The surface covered by this antibody Fv, on a MoaD/ThiS family protein from Hellea, combined a hydrophobic patch of phenylalanines, methionines and isoleucines with a strand edge and helical segments bearing glutamates.

Target sequence: MITILFFGNLGDIFPTMEISLPPSVITIEDLTLWLSENMFISEKTLLKKGNRISINKNIITGNVSLKDGDEIAFMSPLSGG

Starting design: VH: EVHLVESGGGLVQPGRSLRLSCAASGFSKDFPLIHWVRQAPGKGLEWVSDININPPLKGYADSVKGRFTVSRDNAKNSLYLQMNSLRGEDTAIYYCAKFPSPSPKRGHGEIEVWGQGTTVTVSS VL: DIQMTQSPILLSASVGDRVTITCRASQSIDDDLNWYQQRTNGSPRLLIYAADDLYSGVPSRFSGSGSGTDFTLTINSLQPDDEADYYCQQHGWPFDSTFGAGTRLEIK

Folding the sequences together gives this model.
Amino acid sequence: MITILFFGNLGDIFPTMEISLPPSVITIEDLTLWLSENMFISEKTLLKKGNRISINKNIITGNVSLKDGDEIAFMSPLSGG
Amino acid sequence: EVHLVESGGGLVQPGRSLRLSCAASGFSKDFPLIHWVRQAPGKGLEWVSDININPPLKGYADSVKGRFTVSRDNAKNSLYLQMNSLRGEDTAIYYCAKFPSPSPKRGHGEIEVWGQGTTVTVSS
Amino acid sequence: DIQMTQSPILLSASVGDRVTITCRASQSIDDDLNWYQQRTNGSPRLLIYAADDLYSGVPSRFSGSGSGTDFTLTINSLQPDDEADYYCQQHGWPFDSTFGAGTRLEIK
């Protein structure tokens, strides 16, 4: 079971989700593709320039592995005026 | 390959109930979000409902909320649409369908599948 | 709920013509818009997804454009087999989907 959270503008669109970690999902890039294909959550929307990803409250870069129990957050930046 | 087959349509009186089935086959991995779409005679397409397994989520069009219930039997690879309190305006061909996913820049060609449909006629 | 307003309702054209069909969303849907063709007695089939991406096996005379609220399907060099009903569809999160009312394309 993994938890997916959305913050910023993403949080206005998408609710917190808990999903059973599919066998095909090993890494964060696998997860974003899976969300697009199975939940119709556009990978383009999740990965817009400036968006950040954290796993267990740690901001990540690159294609990090996932494990059962992980908390993944997708965060859009604060809009600049 | 991937197939969706609807069944359970028929002629029913207003106020009665009917249960439609969608048998799915050929999906080799995570079972996808499946939709019910209907088309009244001579009219356009109308999305009705969908169901997802992981996470377990259901959606309904406003026109059917409170009257229709979507469900799934994993053992039978089947989805169901329970239609209660049927009205004349529910008369339609009912399809189950898998829509294409949003295209990621690194992915293409998501599966798009429609069944042949099952006809529901609600008439006195 | 998102409403999809499709126009025209009926379009009559000749083989070889260039035709356009428009679809307007009641709120921004980014590029989460698909176009379908449905021939008489047929199931719908996908032409365009993500507003402007041509689906595999669809002739290149079909194209889509737009983002946000205003979208267009264009058919260049109309062929007899293009006589059909055409639907736009908004589909993305939160699972709700909405089709336009349809455009019937008749070939003179």

All structures and binding outcomes here were predicted by computation, and none came from an experiment. Binder residues carry H: for the heavy chain or L: for the light chain, numbered sequentially along each; unprefixed residues belong to the target. Each variant was built on and compared with the template, the best design up to that point. The first template had no reliable placement on the target.

Glutamate in place of L:Asp31, in CDR-L1, was predicted to be neutral. The longer acidic side chain formed a salt bridge with Lys44, but the mutation was not kept.

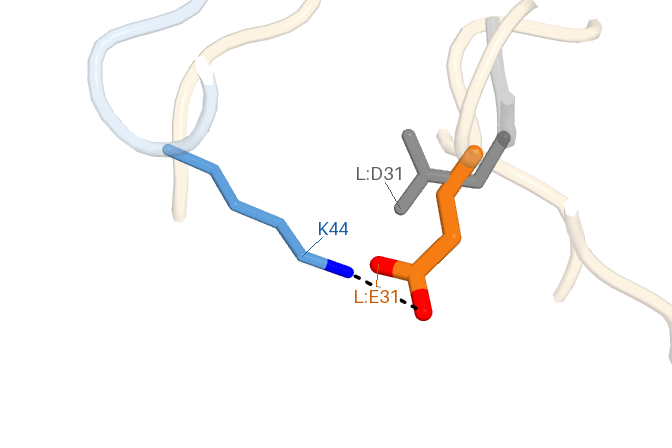
Glutamate (orange) in place of L:Asp31 (gray), with the target's Lys44 (blue). In every panel, a dashed line is a polar contact in that particular model; a bond that most other predictions lack is treated as absent in the text.

Phenylalanine in place of H:Asp30, valine in place of H:Pro55 and tyrosine in place of H:Ser101, one in each heavy-chain CDR, were together predicted to be deleterious. Neither design had a dependable placement, so contacts offered no explanation.

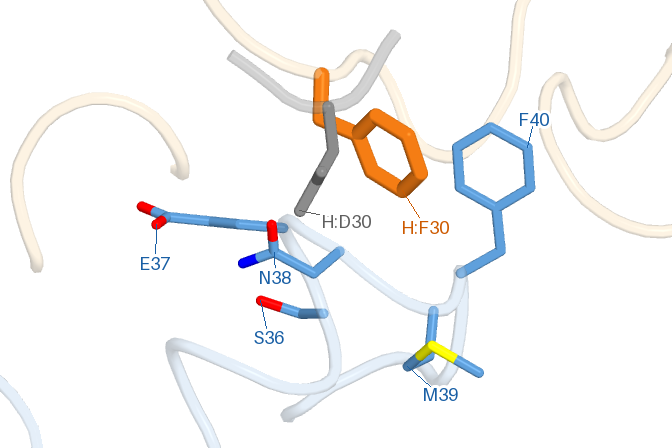
Phenylalanine in place of H:Asp30 beside Ser36 to Phe40, with the old binder overlaid on the new pose.

Lysine in place of H:Pro100, in CDR-H3, was predicted to be beneficial and entered the template. The binder now had a credible placement, although the lysine only grazed Phe40. Removing proline's backbone constraint may have mattered more than any direct contact.

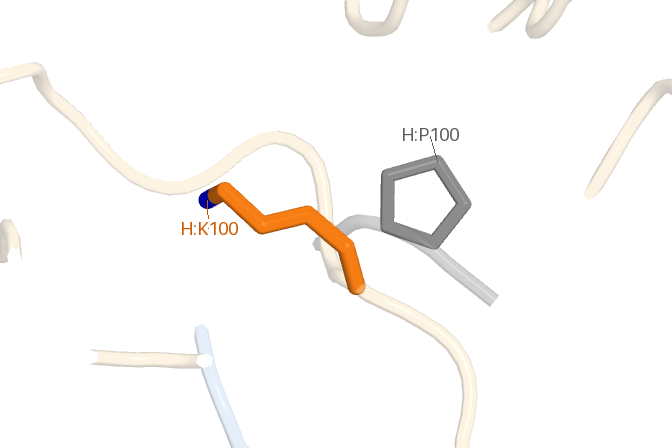
Lysine in place of H:Pro100.

For tyrosine in place of H:Asn52, in CDR-H2, the predicted effect was deleterious. The asparagine had lightly touched Asn38 and Met39; with the larger ring, the binder's placement became uncertain.

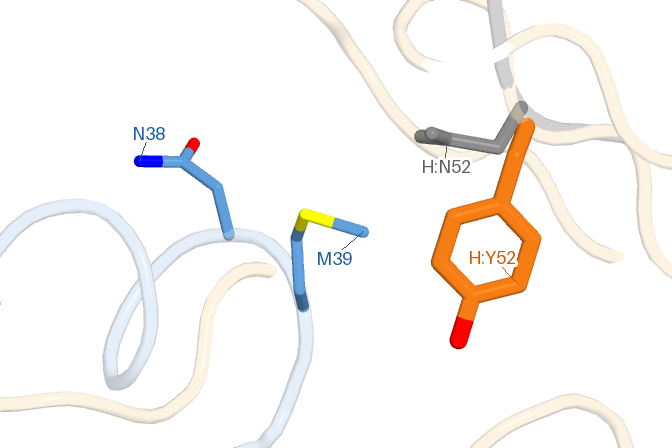
Tyrosine in place of H:Asn52, with Asn38 and Met39.

A variant with aspartate in place of H:Asn54, serine in place of H:Gly107 and histidine in place of L:Phe95 was predicted to be strongly deleterious. H:Asn54 had rested against Ile19 and Ser20, hydrogen-bonding to the latter's backbone. H:Gly107 had brushed Leu33 and Glu37, and L:Phe95 had lain against Met39. No reliable pose remained. Added polarity beside hydrophobic residues may have hurt, but no single mutation could be blamed.

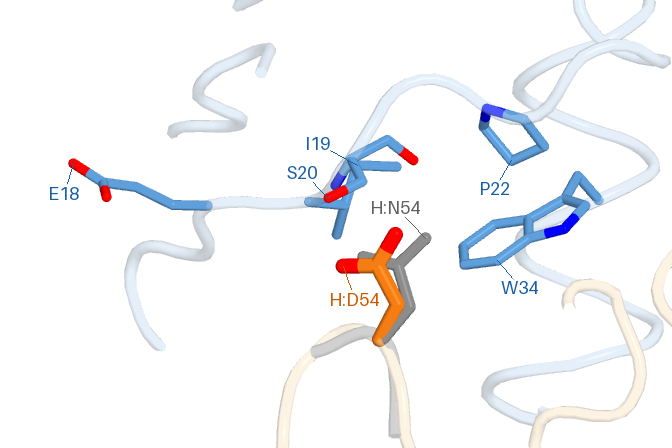
Aspartate in place of H:Asn54, overlaid on the earlier pose near Ile19, Ser20 and Trp34.

Glycine in place of H:Ser101, in CDR-H3, was predicted to be strongly deleterious. Serine had hydrogen-bonded to the Ser36 backbone and nestled against Glu37 and Phe40. Losing its hydroxyl and loosening the loop might explain why the placement became uncertain.

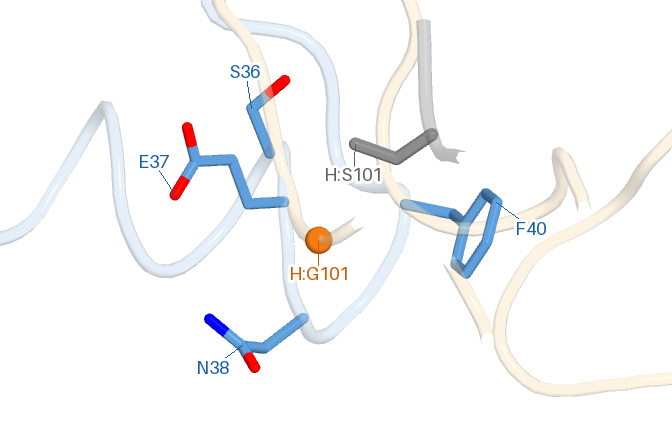
Glycine in place of H:Ser101, overlaid on the earlier pose near Ser36, Glu37 and Phe40.

Arginine in place of H:Ser101 had a deleterious predicted effect. The binder again lacked a dependable pose, perhaps because a long side chain fitted poorly where serine had sat.

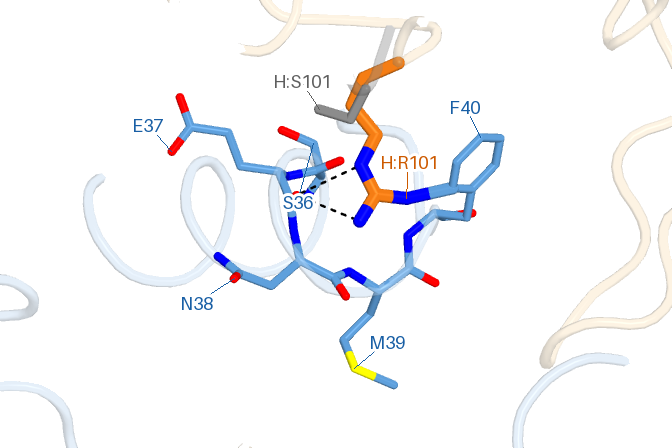
Arginine in place of H:Ser101, with Ser36 to Phe40.

Tyrosine in place of H:Glu110, in CDR-H3, was predicted to be severely deleterious. The glutamate had pressed against Glu37, bringing two negative charges together. Yet exchanging it for a bulky ring left the placement uncertain, so removing the charge was not enough.

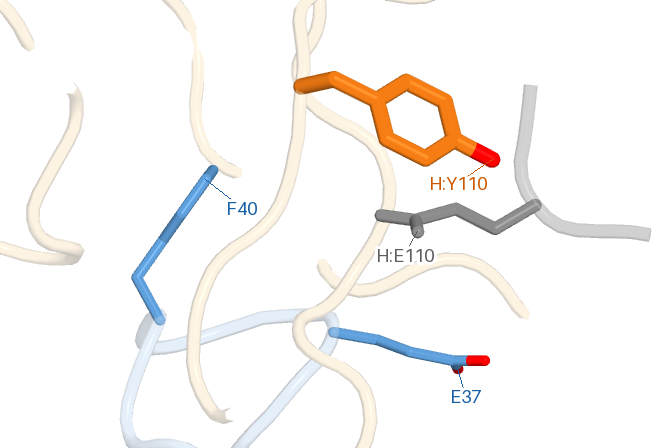
Tyrosine in place of H:Glu110, overlaid on the earlier pose near Glu37 and Phe40.

Together, tyrosine in place of H:Asn52, asparagine in place of H:Glu110 and aspartate in place of H:Glu112 were predicted to be beneficial, and all were carried forward. The binder shifted, and the tyrosine ring settled against hydrophobic Met39 and Phe40. Neither H:Asn110 nor H:Asp112 made lasting contact, and the like-charge pairing with Glu37 was gone.

Elsewhere, H:Pro32 met Asn38, while H:Pro104 gained contact with Glu37 and a backbone hydrogen bond to Ser36. H:Pro102 left Phe40, and L:Asp31 lost its salt bridge to Lys44. Since the tyrosine alone had been deleterious, its effect apparently depended on the accompanying mutations.

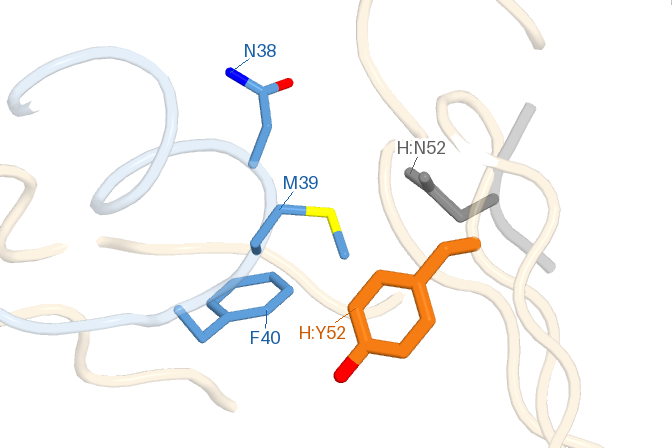
Tyrosine in place of H:Asn52, with Asn38, Met39 and Phe40.

On this template, glutamate in place of L:Asp31 was predicted to be deleterious. Neither acid engaged the target consistently. L:Pro94 lost its contact with Ile13, for no evident reason.

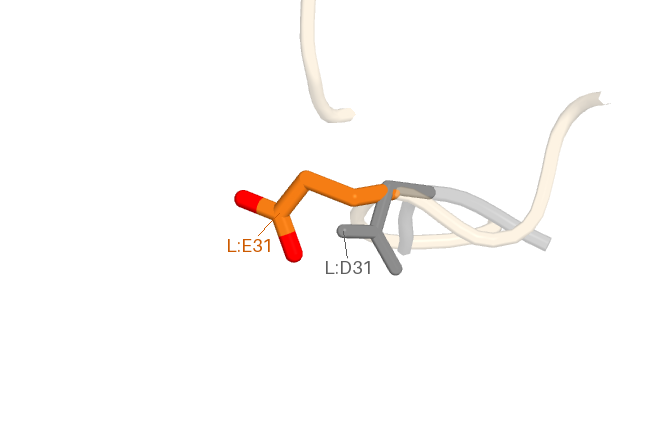
Glutamate in place of L:Asp31.

With arginine in place of L:Trp93, in CDR-L3, the predicted effect was strongly deleterious. Tryptophan had spread across Phe14, Pro15, Met17 and Ile41 and hydrogen-bonded to the Met39 backbone; arginine lay against Ile13 alone. L:Pro94 moved from Ile13 to Phe14, and H:Gly107 lost a backbone hydrogen bond to Ser36. A flexible, charged side chain was probably a poor substitute for a broad ring on this hydrophobic patch.

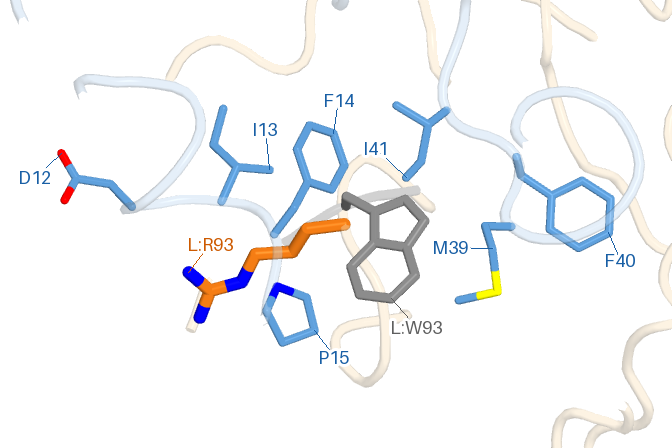
Arginine in place of L:Trp93, with Ile13, Phe14, Pro15, Met39 and Ile41.

Arginine in place of H:Ser101, tried on the current template, was predicted to be strongly deleterious. It kept serine's contacts with Glu37 and Phe40, adding a hydrogen bond to Ser36 and a backbone-to-backbone bond with Glu37. However, the binder shifted: H:Tyr52 left Phe40, H:Asn54 left Trp34, and H:Pro104 lost its bond to Ser36. Those losses seemingly outweighed the local gains.

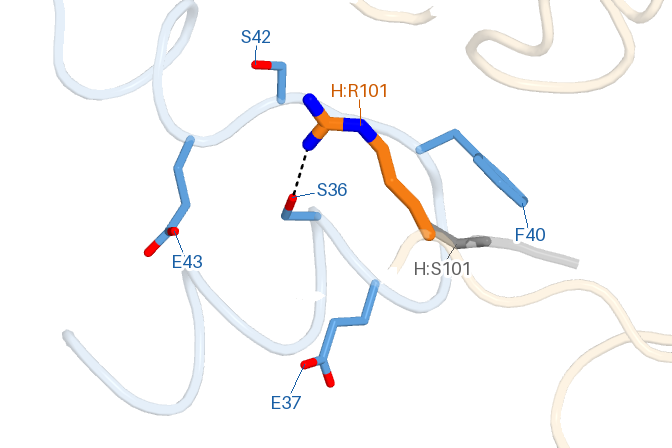
Arginine in place of H:Ser101, with Ser36, Glu37 and Phe40.

Arginine in place of H:Lys105, in CDR-H3, was predicted to be beneficial and joined the template. Like lysine, it lay against Glu43 and hydrogen-bonded through its backbone to Ser36 and Glu43. It added a salt bridge with Glu43 and contact with the target's Leu33, plausibly because its guanidinium group reached farther and paired well with a carboxylate. In exchange, H:Pro104 and H:Gly107 lost their backbone bonds to Ser36, and H:Pro104 left Glu37.

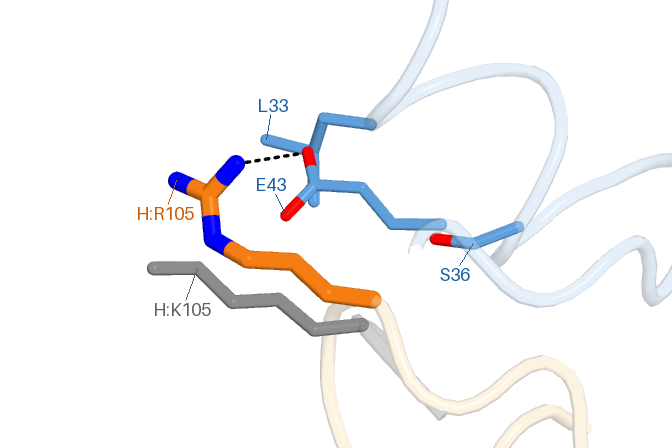
Arginine in place of H:Lys105, with the target's Leu33, Ser36 and Glu43.

Glycine in place of H:Ser101, on this template, was predicted to be deleterious. Serine's packing against Glu37 and Phe40 dwindled to a faint touch on Phe40, suggesting that glycine left the space underfilled.

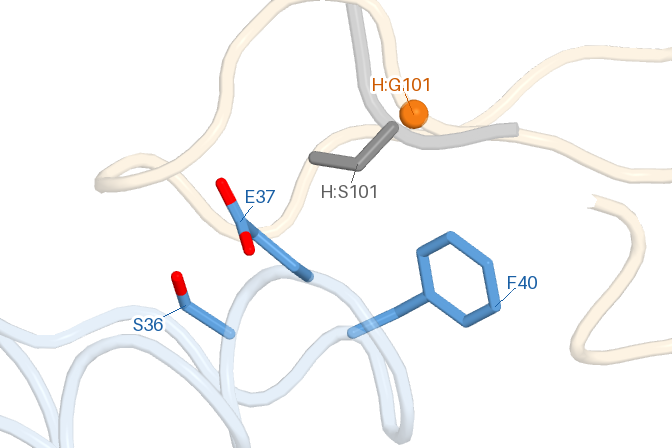
Glycine in place of H:Ser101, with Ser36, Glu37 and Phe40.

Another variant with arginine in place of L:Trp93 was predicted to be severely deleterious. Tryptophan's hydrophobic contacts, now including Met39, and its hydrogen bond again gave way to contact with Ile13 alone. A new contact between L:Pro94 and Phe14 did not compensate.

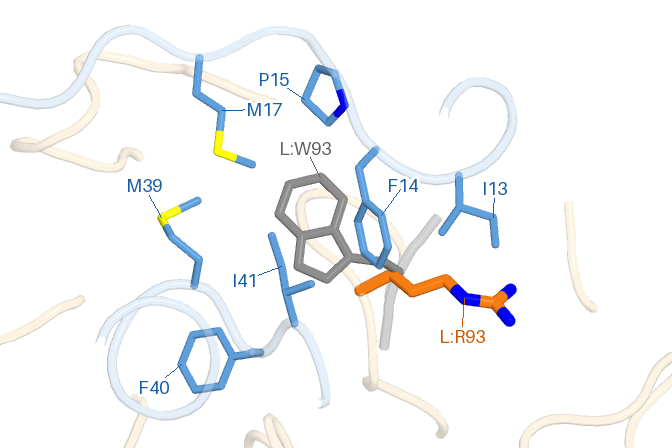
Arginine in place of L:Trp93, with Ile13, Phe14, Pro15, Met17, Met39 and Ile41.

Phenylalanine in place of L:Gly92, in CDR-L3, had a strongly deleterious predicted effect. Neither residue held a contact with the target, but neighboring L:Trp93 lost its hydrogen bond to Met39. Glycine may have allowed a loop shape that aimed the tryptophan.

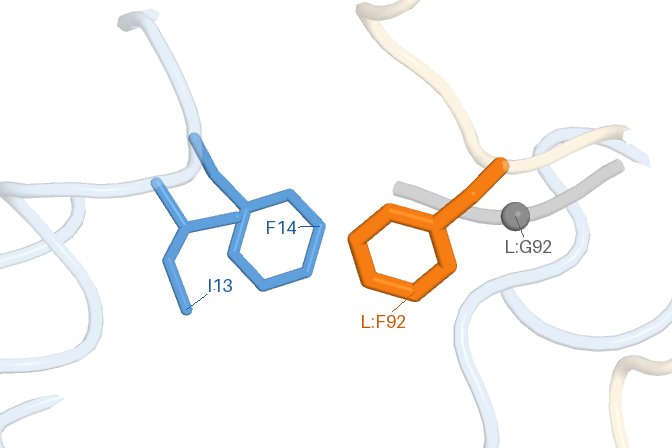
Phenylalanine in place of L:Gly92, with Ile13 and Phe14.

Methionine in place of L:Pro94 was predicted to be strongly deleterious. Proline's contact with Ile13 disappeared, as did the bond between L:Trp93 and Met39. The rigid proline had probably braced the tryptophan from its other side.

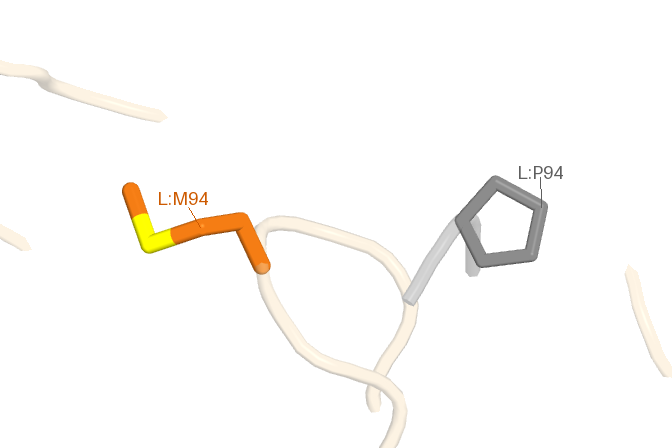
Methionine in place of L:Pro94, with the old binder overlaid on the new pose.

For leucine in place of L:His91, in the same loop, the predicted effect was strongly deleterious. Histidine had only skimmed Phe40, leucine made no lasting contact, and H:Pro104 regained Glu37. These small changes did not explain so large an effect.

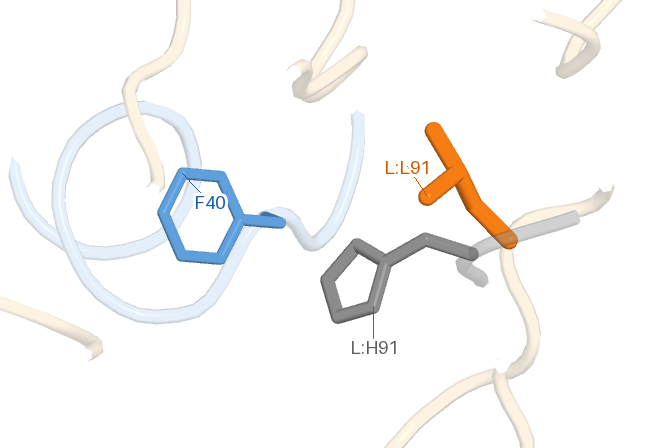
Leucine in place of L:His91, with Phe40.

The best design carried H:Tyr52, H:Lys100, H:Arg105, H:Asn110 and H:Asp112. Relative to the start, these mutations were together predicted to be strongly beneficial, although the interface was modelled with only moderate confidence.

Final design: VH: EVHLVESGGGLVQPGRSLRLSCAASGFSKDFPLIHWVRQAPGKGLEWVSDIYINPPLKGYADSVKGRFTVSRDNAKNSLYLQMNSLRGEDTAIYYCAKFKSPSPRRGHGNIDVWGQGTTVTVSS VL: DIQMTQSPILLSASVGDRVTITCRASQSIDDDLNWYQQRTNGSPRLLIYAADDLYSGVPSRFSGSGSGTDFTLTINSLQPDDEADYYCQQHGWPFDSTFGAGTRLEIK

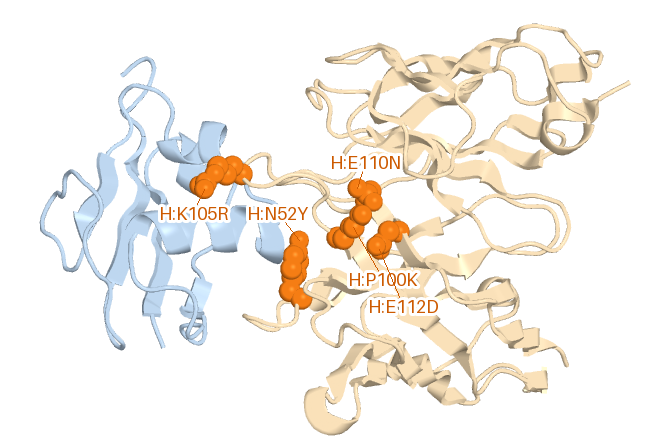
The final complex, with the target pale blue, the binder pale orange and side chains that differ from the start as orange spheres.

Against this target, the predictions favored covering the hydrophobic patch with rings. Tryptophan at L:93 spanned Phe14, Pro15, Met17, Met39 and Ile41 and bonded to the Met39 backbone, apparently supported by L:Gly92 and L:Pro94. H:Leu33, H:Tyr52 and H:Phe99 gathered around Phe40, while H:Pro55 covered Met17, Ile19 and Met39, and H:Pro32 met Asn38.

For the polar contacts, they favored asparagine at H:54 against the Ser20 backbone, a compact serine at H:101 beside Glu37 and Phe40, and arginine at H:105 paired with Glu43. Lysine was preferred to proline at H:100, whereas H:Tyr52, H:Asn110 and H:Asp112 were supported only as a set. The predictions disfavored trading the tryptophan for arginine, altering its neighbors from L:His91 to L:Pro94, shrinking or greatly enlarging H:Ser101, and placing tyrosine at H:110.